Sequence variants of a minibinder against a clostridial molecular chaperone

The target is a molecular chaperone from Clostridia, possibly a single domain of the full protein. The site is a mostly helical surface where aromatic and small nonpolar side chains lie among many acidic residues and a few lysines. The binder is a 67-residue minibinder that lays two helices across it.

Target sequence: MDDYRQQQIDVLKEAVPYSEKLIGAIEKVSDELAGVPFPETHDAVNVIIEGLNWLFEVYNGTKDIIEAGAVDEAEANSGVKELSEAVKADDDVAVSKALVRLSTFVKQLHDAGSRLINE

Starting binder sequence: SEDPSPLEQAERMERLKRAFMRFERAVIEAIEAIEARGAGEDGEEMLELLYELAEAFAPARKIFGLD

The predicted pose of the binder on its target:
Amino acid sequence: MDDYRQQQIDVLKEAVPYSEKLIGAIEKVSDELAGVPFPETHDAVNVIIEGLNWLFEVYNGTKDIIEAGAVDEAEANSGVKELSEAVKADDDVAVSKALVRLSTFVKQLHDAGSRLINE
Amino acid sequence: SEDPSPLEQAERMERLKRAFMRFERAVIEAIEAIEARGAGEDGEEMLELLYELAEAFAPARKIFGLD
């Protein structure tokens, strides 16, 4: 299935640079939420959530070609649950912590994707 | 370890495409909201970050067959 595998590789080639940008966004937004958030801080939380949703679908669609165990699925799932609860509680500090926790997933996907596409 | 069926492959790619479209919309809507409200100095840093995210949408749309 050359076409499907090529689709998976092409998806990773796009997702890897985006994951770098998303890590930067998470760091900025989580710092602001832990301190003094601005209106734009809260606009960006939704952007980060949708970016994370996309990267989860990238992972789910490419996990069969990336290194087994490169992404800690249990930790990522726990981070999603924590984020969901923090958002429902409207608790900026809790959202900040959950986002930092989820940045681990983004970094793991970035590194695994980078290894694959650079080989 | 096992290759997904052709149906599973198509479903995974369709979910990927829909999730990307939601992400793209979220970035664009955040940019529009900040611009309409008028950003202060700290909001301008966020706006620049969002513009950087948006710059790569055209190549990604091509991969997903959205252009």

All structures are computed, and each mutation's effect is inferred from the predictions rather than measured. Each mutant is made from, and compared with, the incumbent, meaning the best design so far. Mutations are always in the binder and carry forward only when a mutant replaces the incumbent.

1. Q9Y and M46W replace a glutamine resting on target Tyr4 and a methionine lying against target Lys28, Glu40 and Ala44. Computed binding is essentially unchanged, and the starting design stays. Binder Tyr9 adds a hydrogen bond to target Gln7, while binder Trp46 also reaches target Ala25 and Val29 and hydrogen-bonds to Glu32. Losses elsewhere, including the salt bridge from binder Arg37 to target Glu40, may offset these gains.

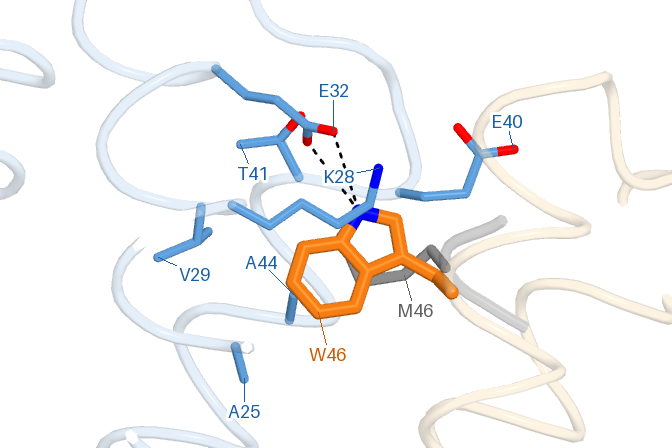
M46W among target Ala25, Lys28, Val29, Glu32, Glu40 and Ala44, with the old side chain gray, the new one orange and target residues blue. Throughout, dashed lines are the polar contacts of just the one model drawn; the description keeps to bonds found in a majority of the models.

2. L16V and L50A shorten two leucines, the first touching target Val11, Trp54, Glu57 and Val58, the second target Val47. The modelled interface deteriorates. The valine no longer reaches Trp54, and the alanine has no lasting contact. Lost nonpolar packing or valine's poor fit to a helix could be responsible.

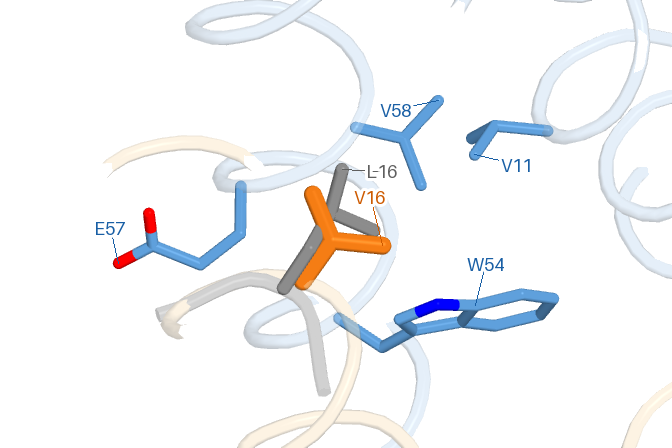
L16V beside target Val11, Trp54, Glu57 and Val58.

3. R15H and G43K alter an arginine salt-bridged to target Glu57 and a glycine that grazes target Glu40. The pair is predicted to be harmless but brings no gain. Both new side chains only brush those glutamates. A new salt bridge between binder Asp3 and target Arg5 may make up for the lost one.

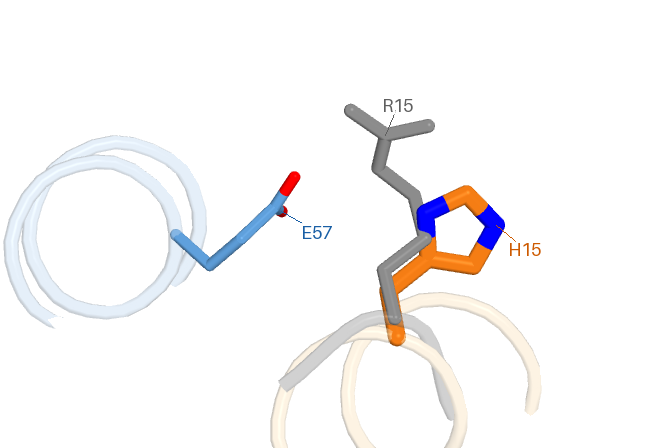
R15H beside target Glu57.

4. L16I, I34Y and D42I change the leucine beside target Trp54, an isoleucine on target Glu40 and an aspartate on target Phe38. This mutant is predicted to bind worse. Binder Ile16 loses Trp54, Ile42 stays on Phe38, and Tyr34 hydrogen-bonds to the Glu40 backbone, while binder Arg37 and Met46 lose their interactions with Glu40. Another β-branched residue in the helix, or disturbance around Glu40, may be the cause.

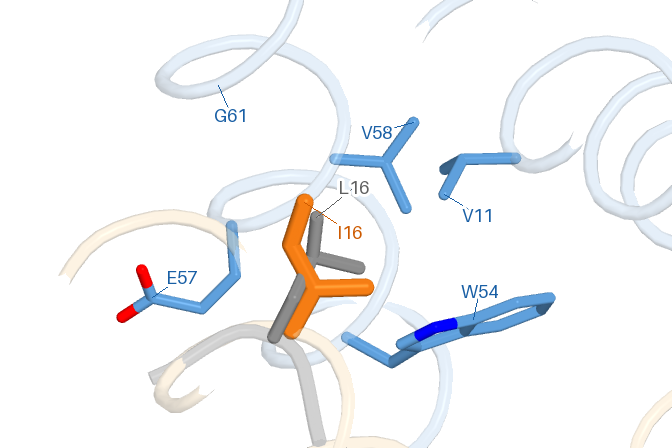
L16I beside target Val11, Trp54, Glu57, Val58 and Gly61.

5. L16A and D42H again replace the leucine next to target Trp54 and the aspartate against target Phe38. Computed binding goes up, and this mutant becomes the incumbent. Binder Ala16 packs against only target Glu57, but binder His42 keeps Phe38 and hydrogen-bonds to target Glu32 and Glu40. Exchanging a negative charge for a hydrogen-bond donor plausibly suits this acidic patch, although neither mutation is tested alone. Helix-friendly alanine also gives up packing on Trp54, so that contact appears dispensable at position 16.

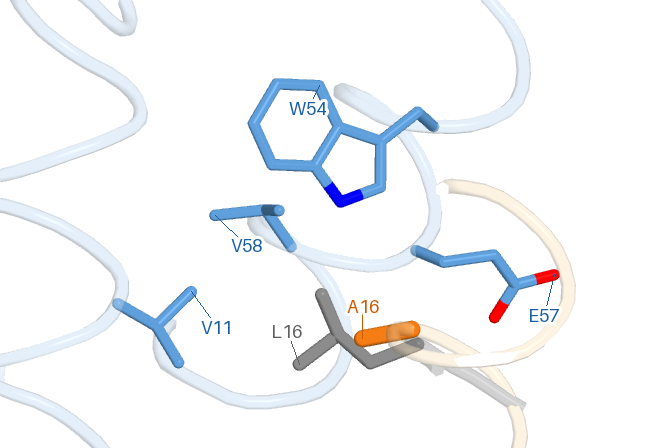
L16A beside target Val11, Trp54, Glu57 and Val58.

6. D3R replaces an aspartate paired with target Arg5 but close to target Asp64, and F23S removes a ring touching target Tyr18, Glu50, Gly51 and Trp54. The modelled interface improves, and both mutations carry forward. Binder Arg3 forms a salt bridge with target Asp2, while Ser23 retains only Glu50. Binder Arg12 gains a hydrogen bond to the backbone of target Asn60, and binder Phe57 meets Trp54. Relief of charge repulsion may outweigh the lost ring.

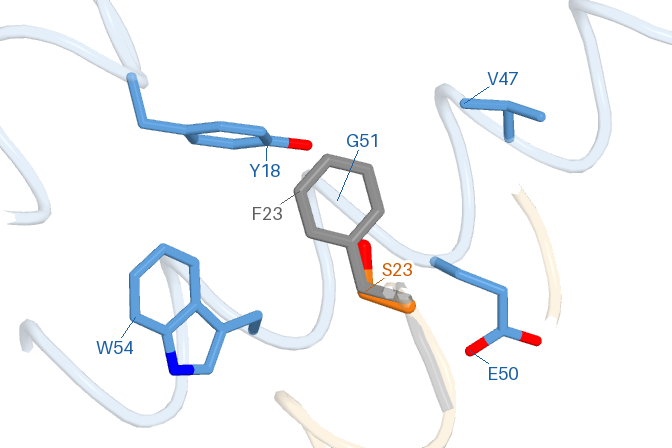
F23S near target Tyr18, Val47, Glu50, Gly51 and Trp54.

7. M13Y, A26M and I34Y affect a methionine on target Tyr4, Gln7 and Gly61, an alanine on target Val47 and Glu50, and the isoleucine on target Glu40. Together they are predicted to be harmful. Binder Tyr13 has no stable partner, although Met26 extends to target Asn46 and Tyr34 again bonds to the Glu40 backbone. I34Y, shared with mutant 4, is a suspect, but its contacts do not show why.

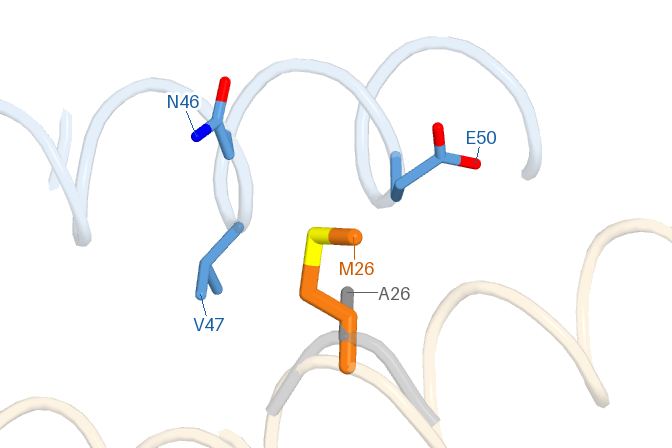
A26M beside target Asn46, Val47 and Glu50.

8. A39Y and L53I change a loop alanine with no regular partner and a leucine against target Tyr18 and Lys21. Computed binding holds level, so the incumbent stays. The tyrosine merely skims target Glu40, and the isoleucine keeps Tyr18 but not Lys21. Nonpolar cover of Tyr18 may be enough here.

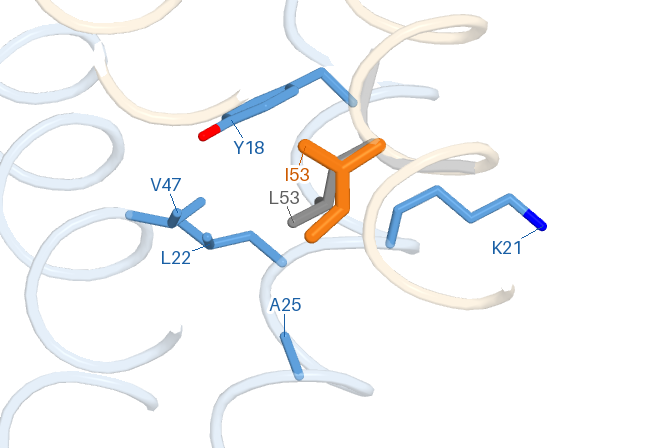
L53I near target Tyr18, Lys21, Leu22, Ala25 and Val47.

9. G43N and L49W enlarge the glycine near target Glu40 and a leucine on target Ala25 and Lys28. Computed binding goes down. Binder Asn43 hydrogen-bonds to Glu40 through its backbone, and Trp49 trades Lys28 for target Val47. Binder Ala56 and Ala60 lose target Tyr18 and Trp54, respectively, suggesting that the bulky indole shifts the second helix.

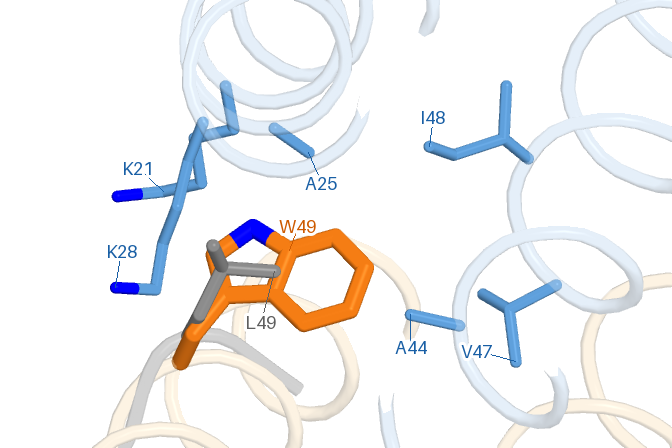
L49W among target Lys21, Ala25, Lys28, Ala44 and Val47.

10. E45R reverses a charge that pairs with target Lys28 but lies near target Glu32, and A60M lengthens an alanine on target Glu14 and Trp54. The modelled interface is no better or worse. Binder Arg45 now faces the like charge of Lys28, while Met60 adds target Val11. Extra packing and relief from Glu32 may balance the lost salt bridge.

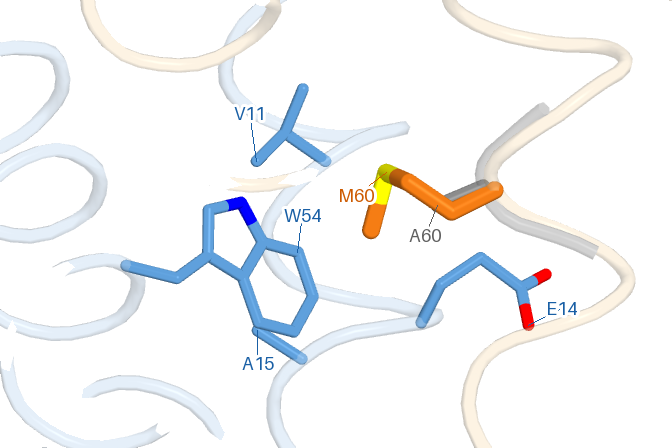
A60M beside target Val11, Glu14, Ala15 and Trp54.

11. G43N and A60H replace the glycine by target Glu40 and the alanine on target Glu14 and Trp54. The mutant is predicted to bind worse. Binder Asn43 hydrogen-bonds to Glu40, but His60 loses Trp54, and neighboring Pro59 loses Glu14. A polar ring may fit here less well than flexible methionine, though G43N, shared with mutant 9, could also be responsible.

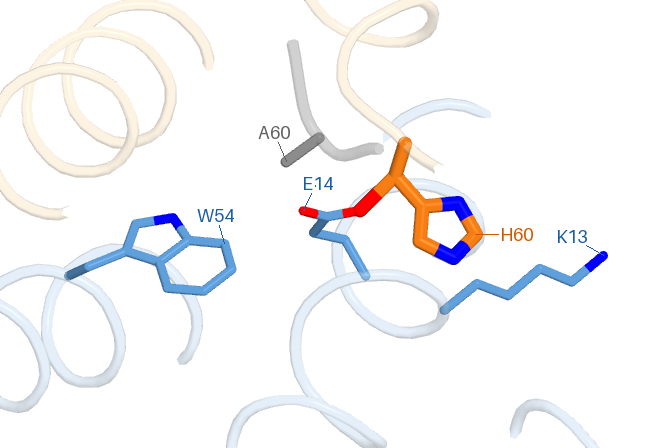
A60H beside target Lys13, Glu14 and Trp54.

12. F20R and F57E put charges in place of two phenylalanines on target Trp54, the second also touching target Tyr18. Computed binding hardly moves. Both new side chains preserve those contacts, and the arginine forms a salt bridge with target Glu14. Their methylene groups may supply enough packing, with the ion pair perhaps offsetting hydrogen bonds lost elsewhere.

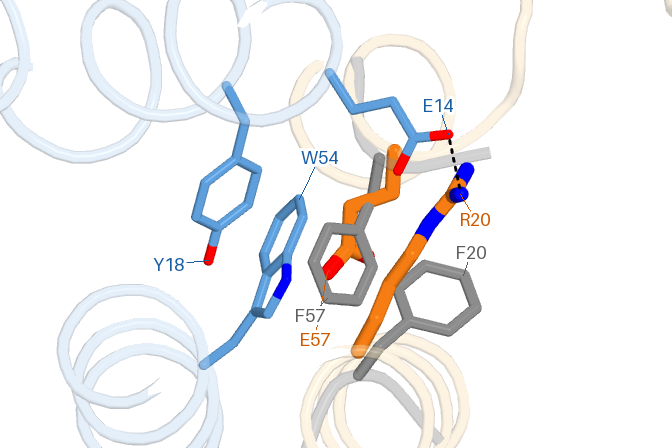
F57E and F20R around target Glu14, Tyr18 and Trp54.

13. M13R, S23F and A56V change the methionine on target Tyr4, Gln7 and Gly61, the serine on target Glu50 and an alanine on target Tyr18. The combination is predicted to be helpful and becomes the incumbent. Binder Arg13 only grazes Gln7, the restored Phe23 covers target Tyr18, Glu50 and Gly51, and Val56 spans target Tyr18 and Trp54. Binder Phe57 leaves both rings, while binder Glu55 pairs with target Lys21. Better packing around Tyr18 is a likely reason, but since mutant 6 advances without Phe23, that ring cannot be credited alone.

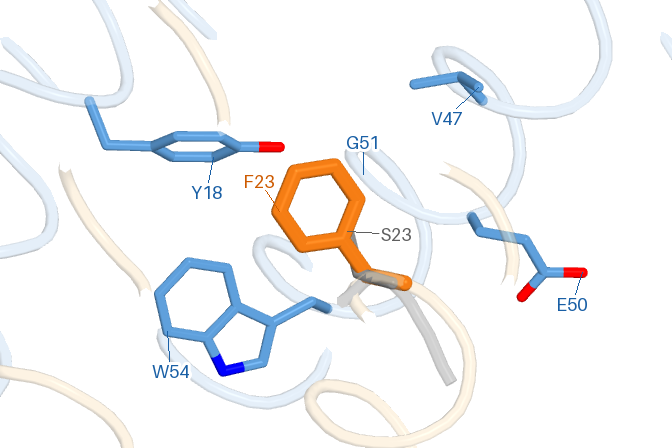
S23F near target Tyr18, Val47, Glu50, Gly51 and Trp54.

14. R15P, M46A and I63F replace the arginine paired with target Glu57, the methionine on target Glu40 and Ala44, and an isoleucine on target Asp10, Val11 and Glu14. The modelled interface deteriorates. The salt bridge and the Ala44 contact disappear, binder Phe63 trades Glu14 for target Gln7, and binder Arg12 loses target Asn60 and Gly61. Because mutant 3 tolerates losing the same bridge, helix distortion by proline is a likelier cause, though the other mutations may contribute.

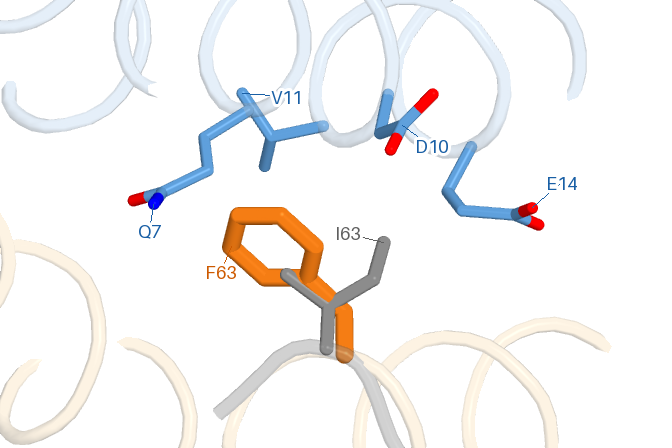
I63F beside target Gln7, Asp10, Val11 and Glu14.

15. A26M and E55M alter the alanine on target Val47 and Glu50 and the glutamate paired with target Lys21. The mutant is predicted to bind about as well as the incumbent. Binder Met26 adds target Asn46, while Met55 scarcely reaches Lys21. The effects may cancel or may both be small.

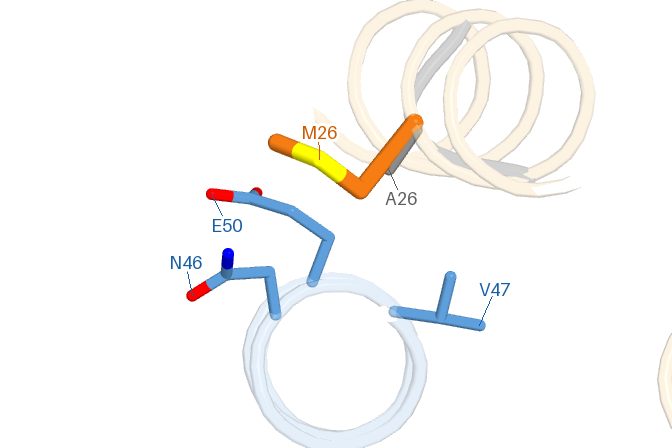
A26M with target Asn46, Val47 and Glu50.

16. R13W, E45A and F64Y change the arginine near target Gln7, the glutamate paired with target Lys28 and a phenylalanine on target Trp54. They are predicted to be harmless, without being helpful. Binder Trp13 rests on Gln7, Tyr64 adds a hydrogen bond to Trp54, and Ala45 loses contact. As in mutant 10, the Lys28 salt bridge appears replaceable.

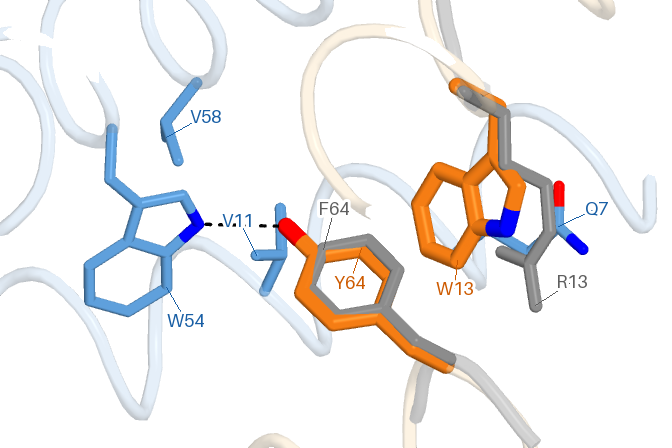
F64Y and R13W near target Gln7, Val11, Trp54 and Val58.

17. A10E and V27A affect an alanine with no consistent target contact and a valine at the edge of target Val47. Computed binding stays about the same. Binder Glu10 finds no partner and Ala27 remains marginal to Val47, probably because both positions are peripheral to the interface.

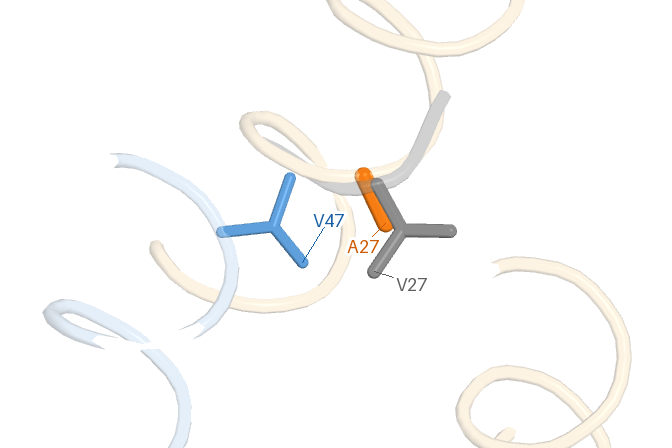
V27A beside target Val47.

18. S1Y, R15N and F20I replace the terminal serine on target Asp64, the arginine paired with target Glu57 and a phenylalanine on target Trp54. The modelled interface neither improves nor deteriorates. Binder Tyr1 adds target Lys63 and hydrogen-bonds to target Glu73, Asn15 touches Glu57 without a salt bridge, and Ile20 keeps Trp54. Gains at the terminus may be offset as binder Ala60 and Phe64 leave Trp54.

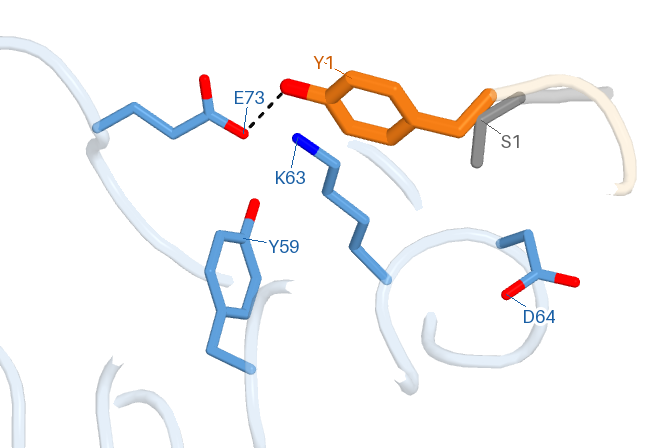
S1Y near target Tyr59, Lys63, Asp64 and Glu73.

The best design overall is mutant 13, which is predicted to bind far better than the start and has a confidently modelled interface. It carries D3R, M13R, L16A, D42H and A56V, with position 23 back to phenylalanine.

Final binder sequence: SERPSPLEQAERRERAKRAFMRFERAVIEAIEAIEARGAGEHGEEMLELLYELAEVFAPARKIFGLD

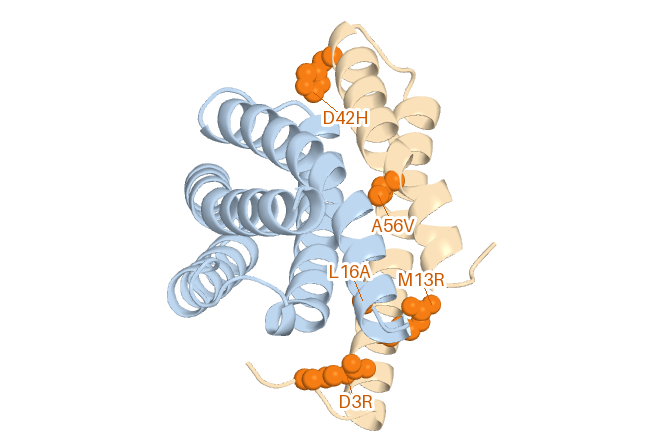
The final complex, with the target pale blue, the binder pale orange and side chains that differ from the start as orange spheres.

The predictions favor nonpolar cover over target Tyr18, Trp54 and Val47, supplied by binder Phe20, Phe23, Leu50, Leu53, Val56 and Phe64, with alanines at 19, 26 and 60. Individual rings can be exchanged, so overall coverage seems to matter more than aromatic character. Around this core they favor donors and positive charges facing target acids: binder His42 between Glu32 and Glu40, and binder Arg3 beside Asp2. Binder Arg22 and Arg37 pair with target Glu50 and Asp43 but are never varied, whereas the salt bridges from binder positions 15, 45 and 55 appear individually replaceable. A small, helix-compatible residue suits binder position 16.

The predictions disfavor mutants with β-branched residues at binder position 16, proline at 15, tyrosine at 34, asparagine at 43, tryptophan at 49, alanine at 50 or histidine at 60. Every mutant combines mutations, so these assignments remain inferences. Added bulk or an extra hydrogen bond often brings no predicted gain, particularly where existing contacts are lost in exchange.